# Varying a minibinder against a Ruminococcus peptidoglycan-binding domain protein

The starting design was a 67-residue minibinder that laid its second and third helices against a peptidoglycan-binding domain-containing protein from Ruminococcus. All structures and binding effects here were computed, not measured.

Target sequence: MAYTEQQHQEHIFELQTYLHGLAHFYDLPAVTPDGVYGENTASAVREFQQKNSLRPTGVTNTATWNAIVQAYLADTAPPTASFSIFPDGIFAYTLGDQNSGVYLIQGLLQAIRKQFLFSLPVLTSSGTYDTATQQAVQAFQKHTGLPVTGVVNPATWNHMLAISQNTLDAQAFPQYQHFPE

Starting binder: SKELDKSIPRSIYSEAEILEENVKDEKLKSKIQILMKIITFIDNNDVDEEDVEMLIKILKALLKEAQ

Computed backbone of the complex, before any changes:
């Protein structure tokens, strides 16, 4: 199958979203997720490669991509209990759920939508995990390289927090600040 | 709160801080802290009435859970 220009741009946007989320953990140069592989993206990739024992080419080959994705998943692992929305023994929010955790998921997705040019649907503040919420979660998962399940598990939740936290830890693109704790 | 008159999100943030200080349940504290992060996130952008309604609905849900 031919690799379309749109698919190429979407993959670059995904990469930049990961680099954006990793900047705090690896002290990477600032990257704006704009779908254009420019010098800022190459510089961030090169710095990541150096800090992860890869050849510092600034080119995202398969090995570099896999390392970036694995670092993103590992370095955005669930924060301690102070940031968890999951009761003990429960590890998913899914279609039909109705509670305060759903309000928080919807709020965080709305905040992410306003800050990034992701194609996230506009959400209402219902507190019910409806099909619009499911579609927004699927869009987030697609853009961040997660399994596209429409279910908020701990990994998806941690990615949502990491992206929001990094954005607030800096001024508008490309700067970041940490959340007050 | 610091910017009360035109910064309704800051008023909601102040209420969330008070609630967090009075809650002992760590999971509920975590949810309140997440609301405060959402408010800060939204306050860095142009806030509209839908944002305020959303924030108030989240705060009300957490207040009810705190009872």
């Amino acid at each position: 199958m031919a690799y379309t220009e749109q698919q190429h741009q979407e993959h670059i946007f995904e990469l930049q979203t990961y680099l954006h989320g990793l900047a705090h953990f690896y002290d990477l140069p600032a990257v704006t997720p704009d779908g254009v592989y420019g010098e800022n993206t190459a510089s961030a990739v090169r710095e990541f490669q150096q800090k992860n024992s890869l050849r510092p080419t600034g080119v995202t080959n398969t090995a570099t991509w896999n390392a970036i994705v694995q670092a993103y998943l590992a370095d955005t692992a669930p924060p301690t209990a102070s940031f968890s929305i999951f009761p003990d023994g429960i590890f998913a929010y899914t279609l039909g759920d109705q509670n305060s955790g759903v309000y928080l998921i919807q709020g965080l997705l709305q905040a992410i939508r306003k800050q990034f040019l992701f194609s996230l649907p506009v959400l209402t503040s219902s507190g019910t995990y409806d099909t619009a919420t499911q579609q927004a979660v699927q869009a987030f998962q697609k853009h961040t390289g997660l399994p596209v399940t429409g279910v908020v598990n701990p990994a998806t939740w941690n990615h949502m927090l990491a992206i929001s936290q990094n954005t607030l830890d800096a001024q508008a693109f490309p700067q970041y600040q940490h959340f007050p704790e | 709160s610091k910017e009360l008159d035109k910064s309704i999100p800051r008023s909601i943030y102040s209420e969330a801080e008070i609630l967090e200080e009075n809650v002992k349940d760590e999971k509920l504290k975590s949810k309140i802290q997440i609301l405060m992060k959402i408010i800060t996130f939204i306050d860095n952008n142009d806030v509209d009435e839908e944002d305020v309604e959303m924030l108030i609905k989240i705060l009300k849900a957490l207040l009810k859970e705190a009872q």

Binder helix 2 set I34, I38 and F41 along a hydrophobic stretch that included target F83, L104, L108 and A111. Helix 3 covered target Y103, and salt bridges reached target D88 and K114. All mutations below were in the binder, each mutant being compared with the working design, the best up to that point.

## 1. K37L/V47P

K37 in helix 2 rested on target F83, while loop residue V47 had no steady partner. Predicted binding improved, and this became the working design. L37 met target L168 instead, plausibly a better hydrophobic match. P47 grazed target K114 and may have stiffened the loop, but the two effects were not separated.

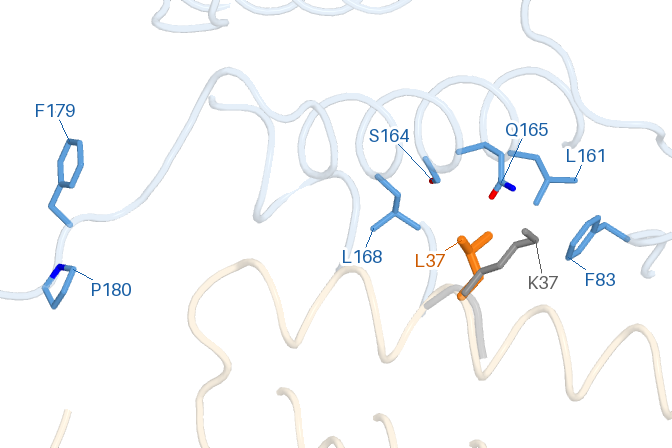
K37L near target F83 and L168, with the old side chain gray, the new one orange and target residues blue. The close-ups each come from a single predicted structure, whose polar contacts are dashed; the description keeps to bonds found in a majority of the models.

## 2. F41R/D51E

F41 lay against target A111, I112, Q115, S164 and T167, and D51 in helix 3 formed a salt bridge with target K114. The model left binding about the same, and neither mutation was kept. R41 hydrogen-bonded to the target backbone at S164 and Q165, while E51 kept the bridge and bonded to target Q110. Polar gains may have offset lost packing.

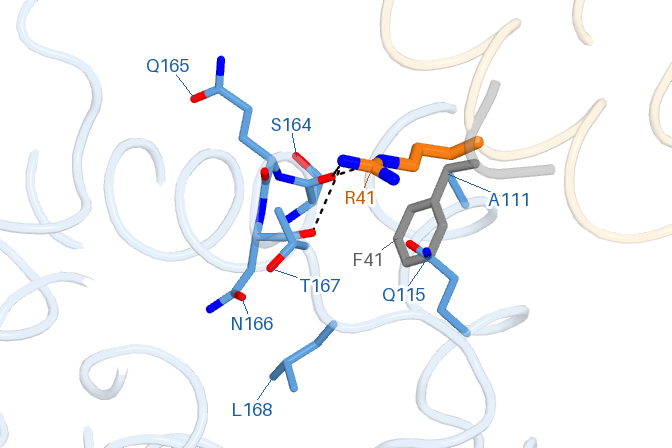
F41R near target Q115, S164 and Q165.

## 3. Q33R/F41R

Q33 in helix 2 only brushed target S82 and F83, while F41 occupied the patch around target A111. The pair seemed inconsequential for predicted binding and was set aside. R33 leaned on target F83, and R41 again traded target A111 and I112 for backbone hydrogen bonding, perhaps an even exchange.

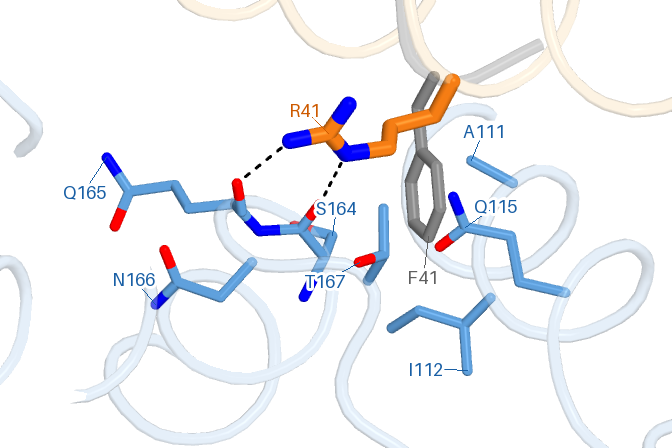
F41R near target Q115, S164 and T167.

## 4. K27R/L35F

In helix 2, K27 formed a salt bridge with target D88, and L35 skimmed target L104. Adding these mutations was expected to make little difference, so the working design stood. R27 gave up the bridge to rest on target S84, and F35 stayed peripheral, suggesting that this bridge was dispensable.

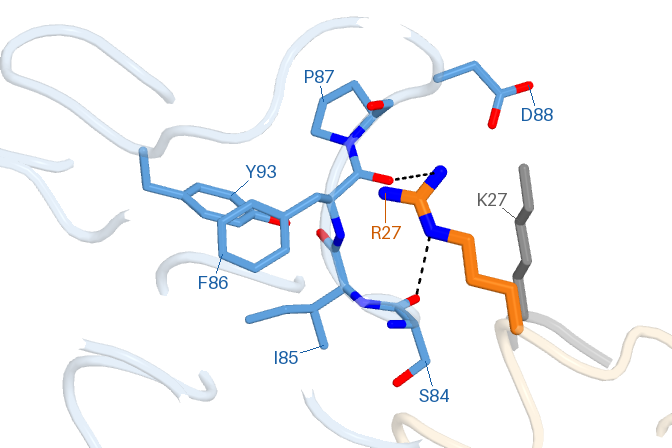
K27R near target S84 and D88.

## 5. I34A/I58M

I34 nestled among target F83, L104 and W157, and I58 in helix 3 touched target Y103 and L104. The modelled complex showed essentially unchanged binding, and the pair was dropped. A34 retained only target W157, whereas M58 added target G107. Binder L37 also shifted onto target F83, so compensation was possible.

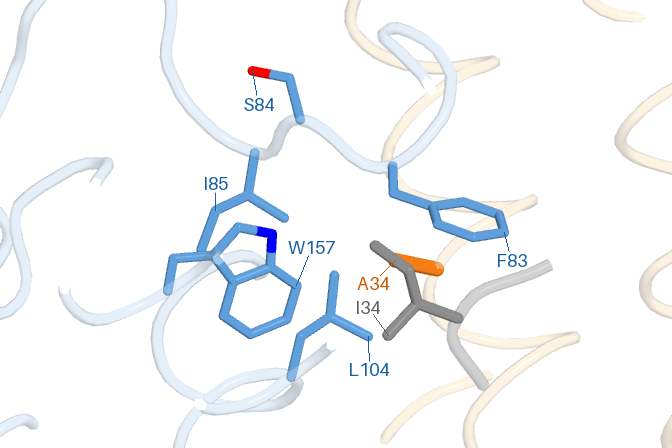
I34A near target F83, L104 and W157.

## 6. S30D/Q33R

S30 in helix 2 hydrogen-bonded to the target backbone from S82 to S84, a loop that Q33 scarcely reached. The computed call was improved binding, and both mutations were carried forward. D30 kept the bond to target S84, and both new side chains pressed against target F83. Fuller coverage of that ring may have helped, although neither mutation was tested alone.

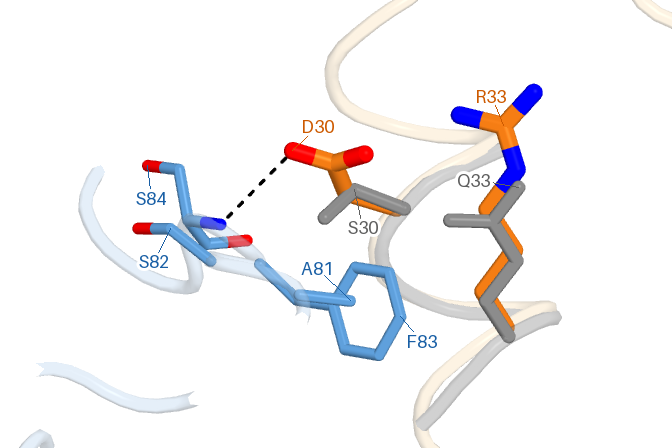
S30D/Q33R near target S82, F83 and S84.

## 7. F41T/M54R

F41 now contacted target A111, Q115, S164 and L168, while M54 in helix 3 met target G107, Q110 and S125. The model rated the interface about equal, and the working design stayed. T41 held only target A111 and Q115. R54 left target G107 but hydrogen-bonded to the backbone of target L123, possibly balancing the losses.

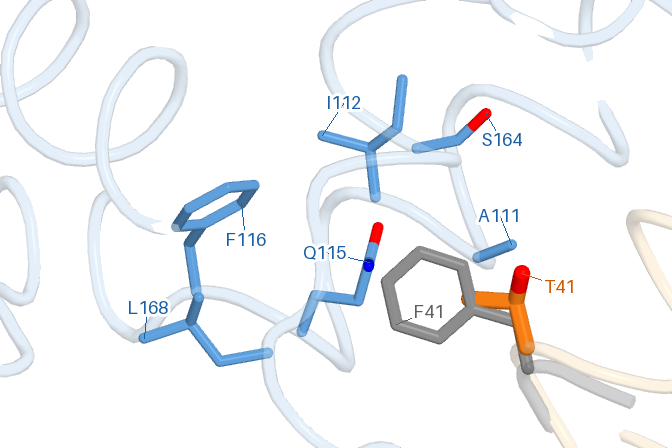
F41T near target A111 and Q115.

## 8. I34L/D48E

I34 sat against target F83, L104 and W157, and loop residue D48 now only grazed target K114. The pair appeared unfavorable to predicted binding and was rejected. Both replacements kept the same partners, although binder D30 lost its bond to target S84. The contacts did not clearly explain the decline.

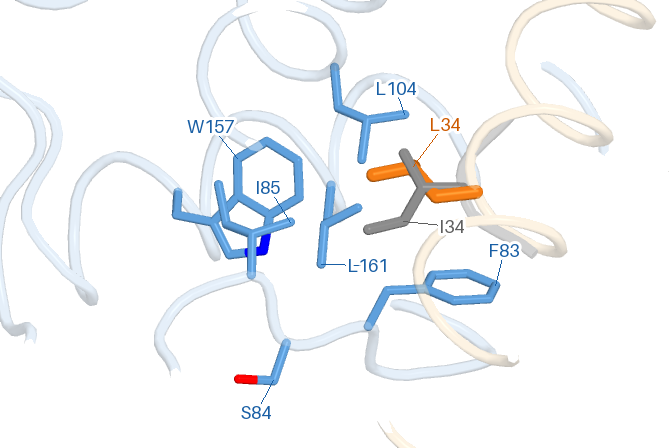
I34L near target F83, L104 and W157.

## 9. I38M/I58V

I38 fitted against target L104, G107 and L108, and I58 against target Y103 and L104. These mutations were expected to weaken binding and were not kept. M38 lost target L104, and the shorter V58 hardly reached either partner. Thinner packing around target L104 may have outweighed new polar contacts elsewhere.

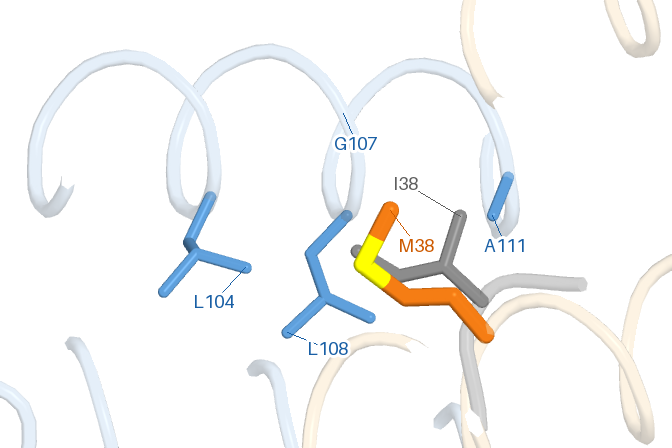
I38M near target L104, G107 and L108.

## 10. K57S/E65D

In helix 3, K57 lay on target Y103, and E65 hydrogen-bonded to target S100. Afterward, the complex showed much the same computed binding, so neither mutation was adopted. S57 largely withdrew from the target, suggesting that the lysine contributed little, while the shorter D65 preserved the hydrogen bond.

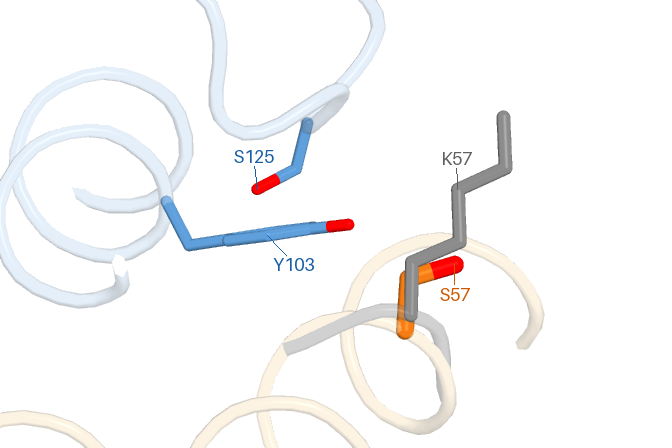
K57S near target Y103 and S125.

## 11. K31T/D43N

In helix 2, K31 hydrogen-bonded to target S100 and lay across target L104, whereas D43 made no lasting contact. Predicted binding fell sharply, and the mutant was discarded. T31 kept target L104 but lost S100, N43 remained unengaged, and binder D30 lost its bond to target S84. Threonine probably lacked lysine's reach, though removing the charge of D43 could also have mattered.

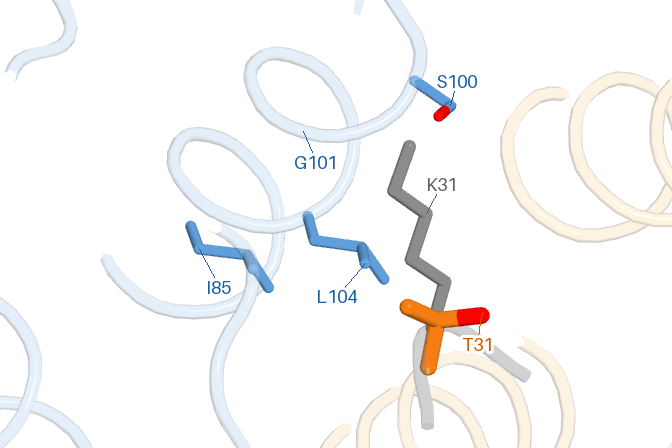
K31T near target S100 and L104.

## 12. K57H/L62K

K57 rested on target Y103, and L62 in helix 3 just brushed target S100. The model indicated a far weaker interface, and the pair was rejected. The binder could not be placed reliably, leaving no contacts to interpret. One possibility was that a charge replacing L62 disturbed the binder's own helical packing.

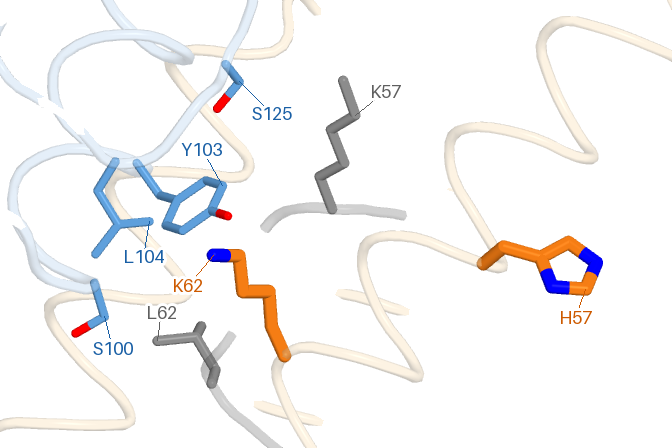
K57H/L62K laid onto the earlier design's pose, near target S100 and Y103.

## 13. Y13F/K57I

Y13 in helix 1 had no regular target partner, while K57 touched target Y103. These mutations seemed to matter little for modelled binding and were left out. F13 stayed off the interface and I57 kept the ring contact, consistent with a tolerant position 57.

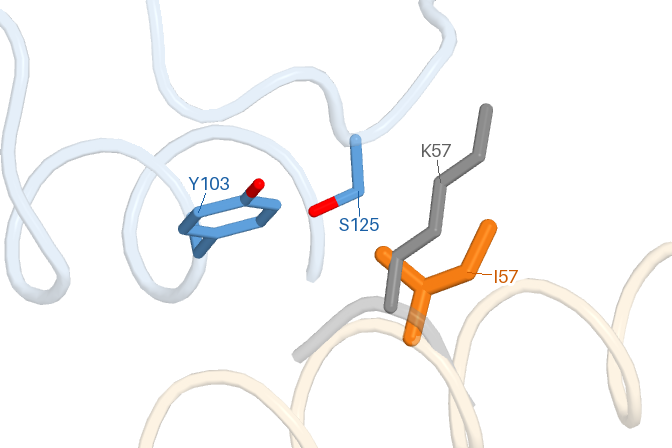
K57I near target Y103 and S125.

## 14. F41M/E65D

F41 touched target A111, Q115, S164 and L168, and E65 bonded to target S100. Adding the pair was predicted to tighten binding, and it entered the working design. M41 settled on target A111, I112 and S164, D65 kept the hydrogen bond, and binder N45 gained packing against target Q115. Flexible methionine may have fitted this patch better than a rigid ring. E65D had brought no gain in mutant 10, which pointed toward F41M without isolating it.

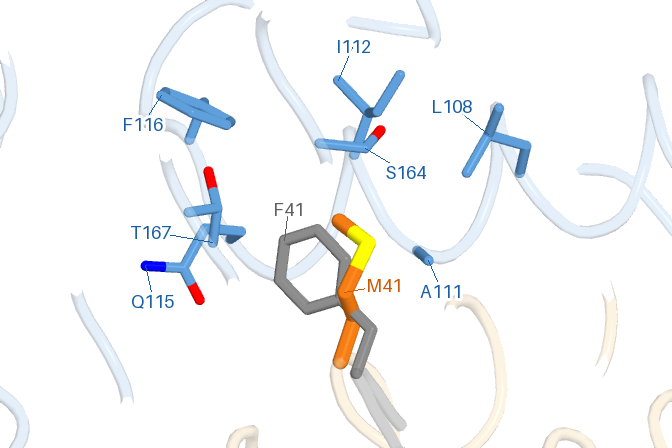
F41M near target A111, I112 and S164.

## 15. K31F/I42D

K31 engaged target S100 and L104, while I42 in helix 2 covered target A111. The complex showed severely impaired binding in the prediction, and neither mutation was retained. No dependable placement emerged. Phenylalanine could not supply lysine's hydrogen bond, and aspartate would bring charge to a nonpolar contact, so either might have been responsible.

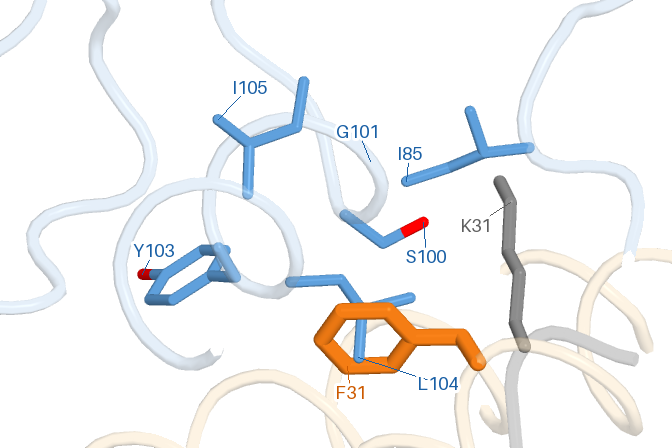
K31F laid onto the earlier design's pose, near target S100 and L104.

## 16. I38F/M41Y

I38 contacted target L104, G107 and L108, and M41 contacted target A111, I112 and S164. The computed call was much weaker binding, so the working design stood. F38 exchanged target L104 for A111, while Y41 left target I112 and S164 for T167 and L168. Binder T40, I42 and N45 also lost contacts, suggesting that the two rings crowded helix 2 out of its fit.

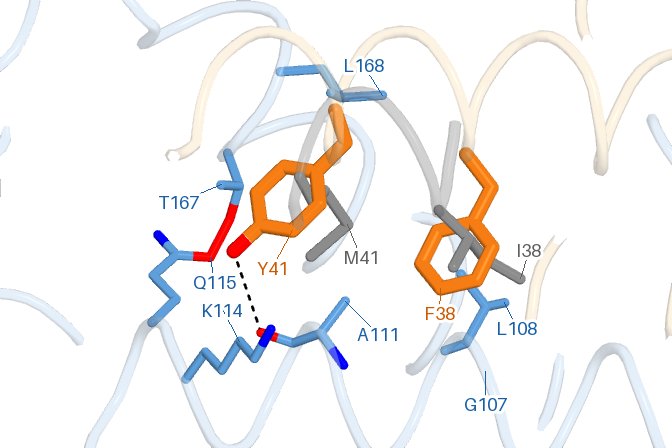
I38F/M41Y near target G107, L108, A111 and L168.

## The best design and what the target wants

The best design was mutant 14, carrying S30D/Q33R/K37L/F41M/V47P/E65D. Its predicted binding was far better than that of the start, and its interface was modelled with confidence.

Final binder: SKELDKSIPRSIYSEAEILEENVKDEKLKDKIRILMLIITMIDNNDPDEEDVEMLIKILKALLKDAQ

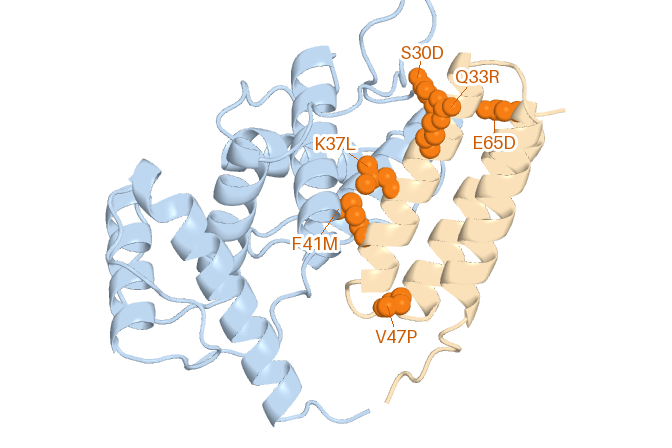
The final complex, with the target pale blue, the binder pale orange and side chains differing from the start as orange spheres.

The predictions favored an aliphatic binder face, with I34, I38 and I58 around target L104, L37 near target L168, and M41 and I42 over target A111. Around it they favored polar side chains: binder K31 and D65 reaching target S100, D30 and R33 against the target's F83 loop, and an acid at binder position 51 paired with target K114. Binder positions 27, 41 and 57 accepted varied chemistry in several mutants.

Because mutations came in pairs, the warnings applied to pairs too. The predictions most disfavored those that replaced binder K31, put charge at I42 or L62, or combined F38 with Y41. Even the conservative I34L/D48E and I38M/I58V reduced predicted binding, suggesting that side-chain shape mattered along with hydrophobicity.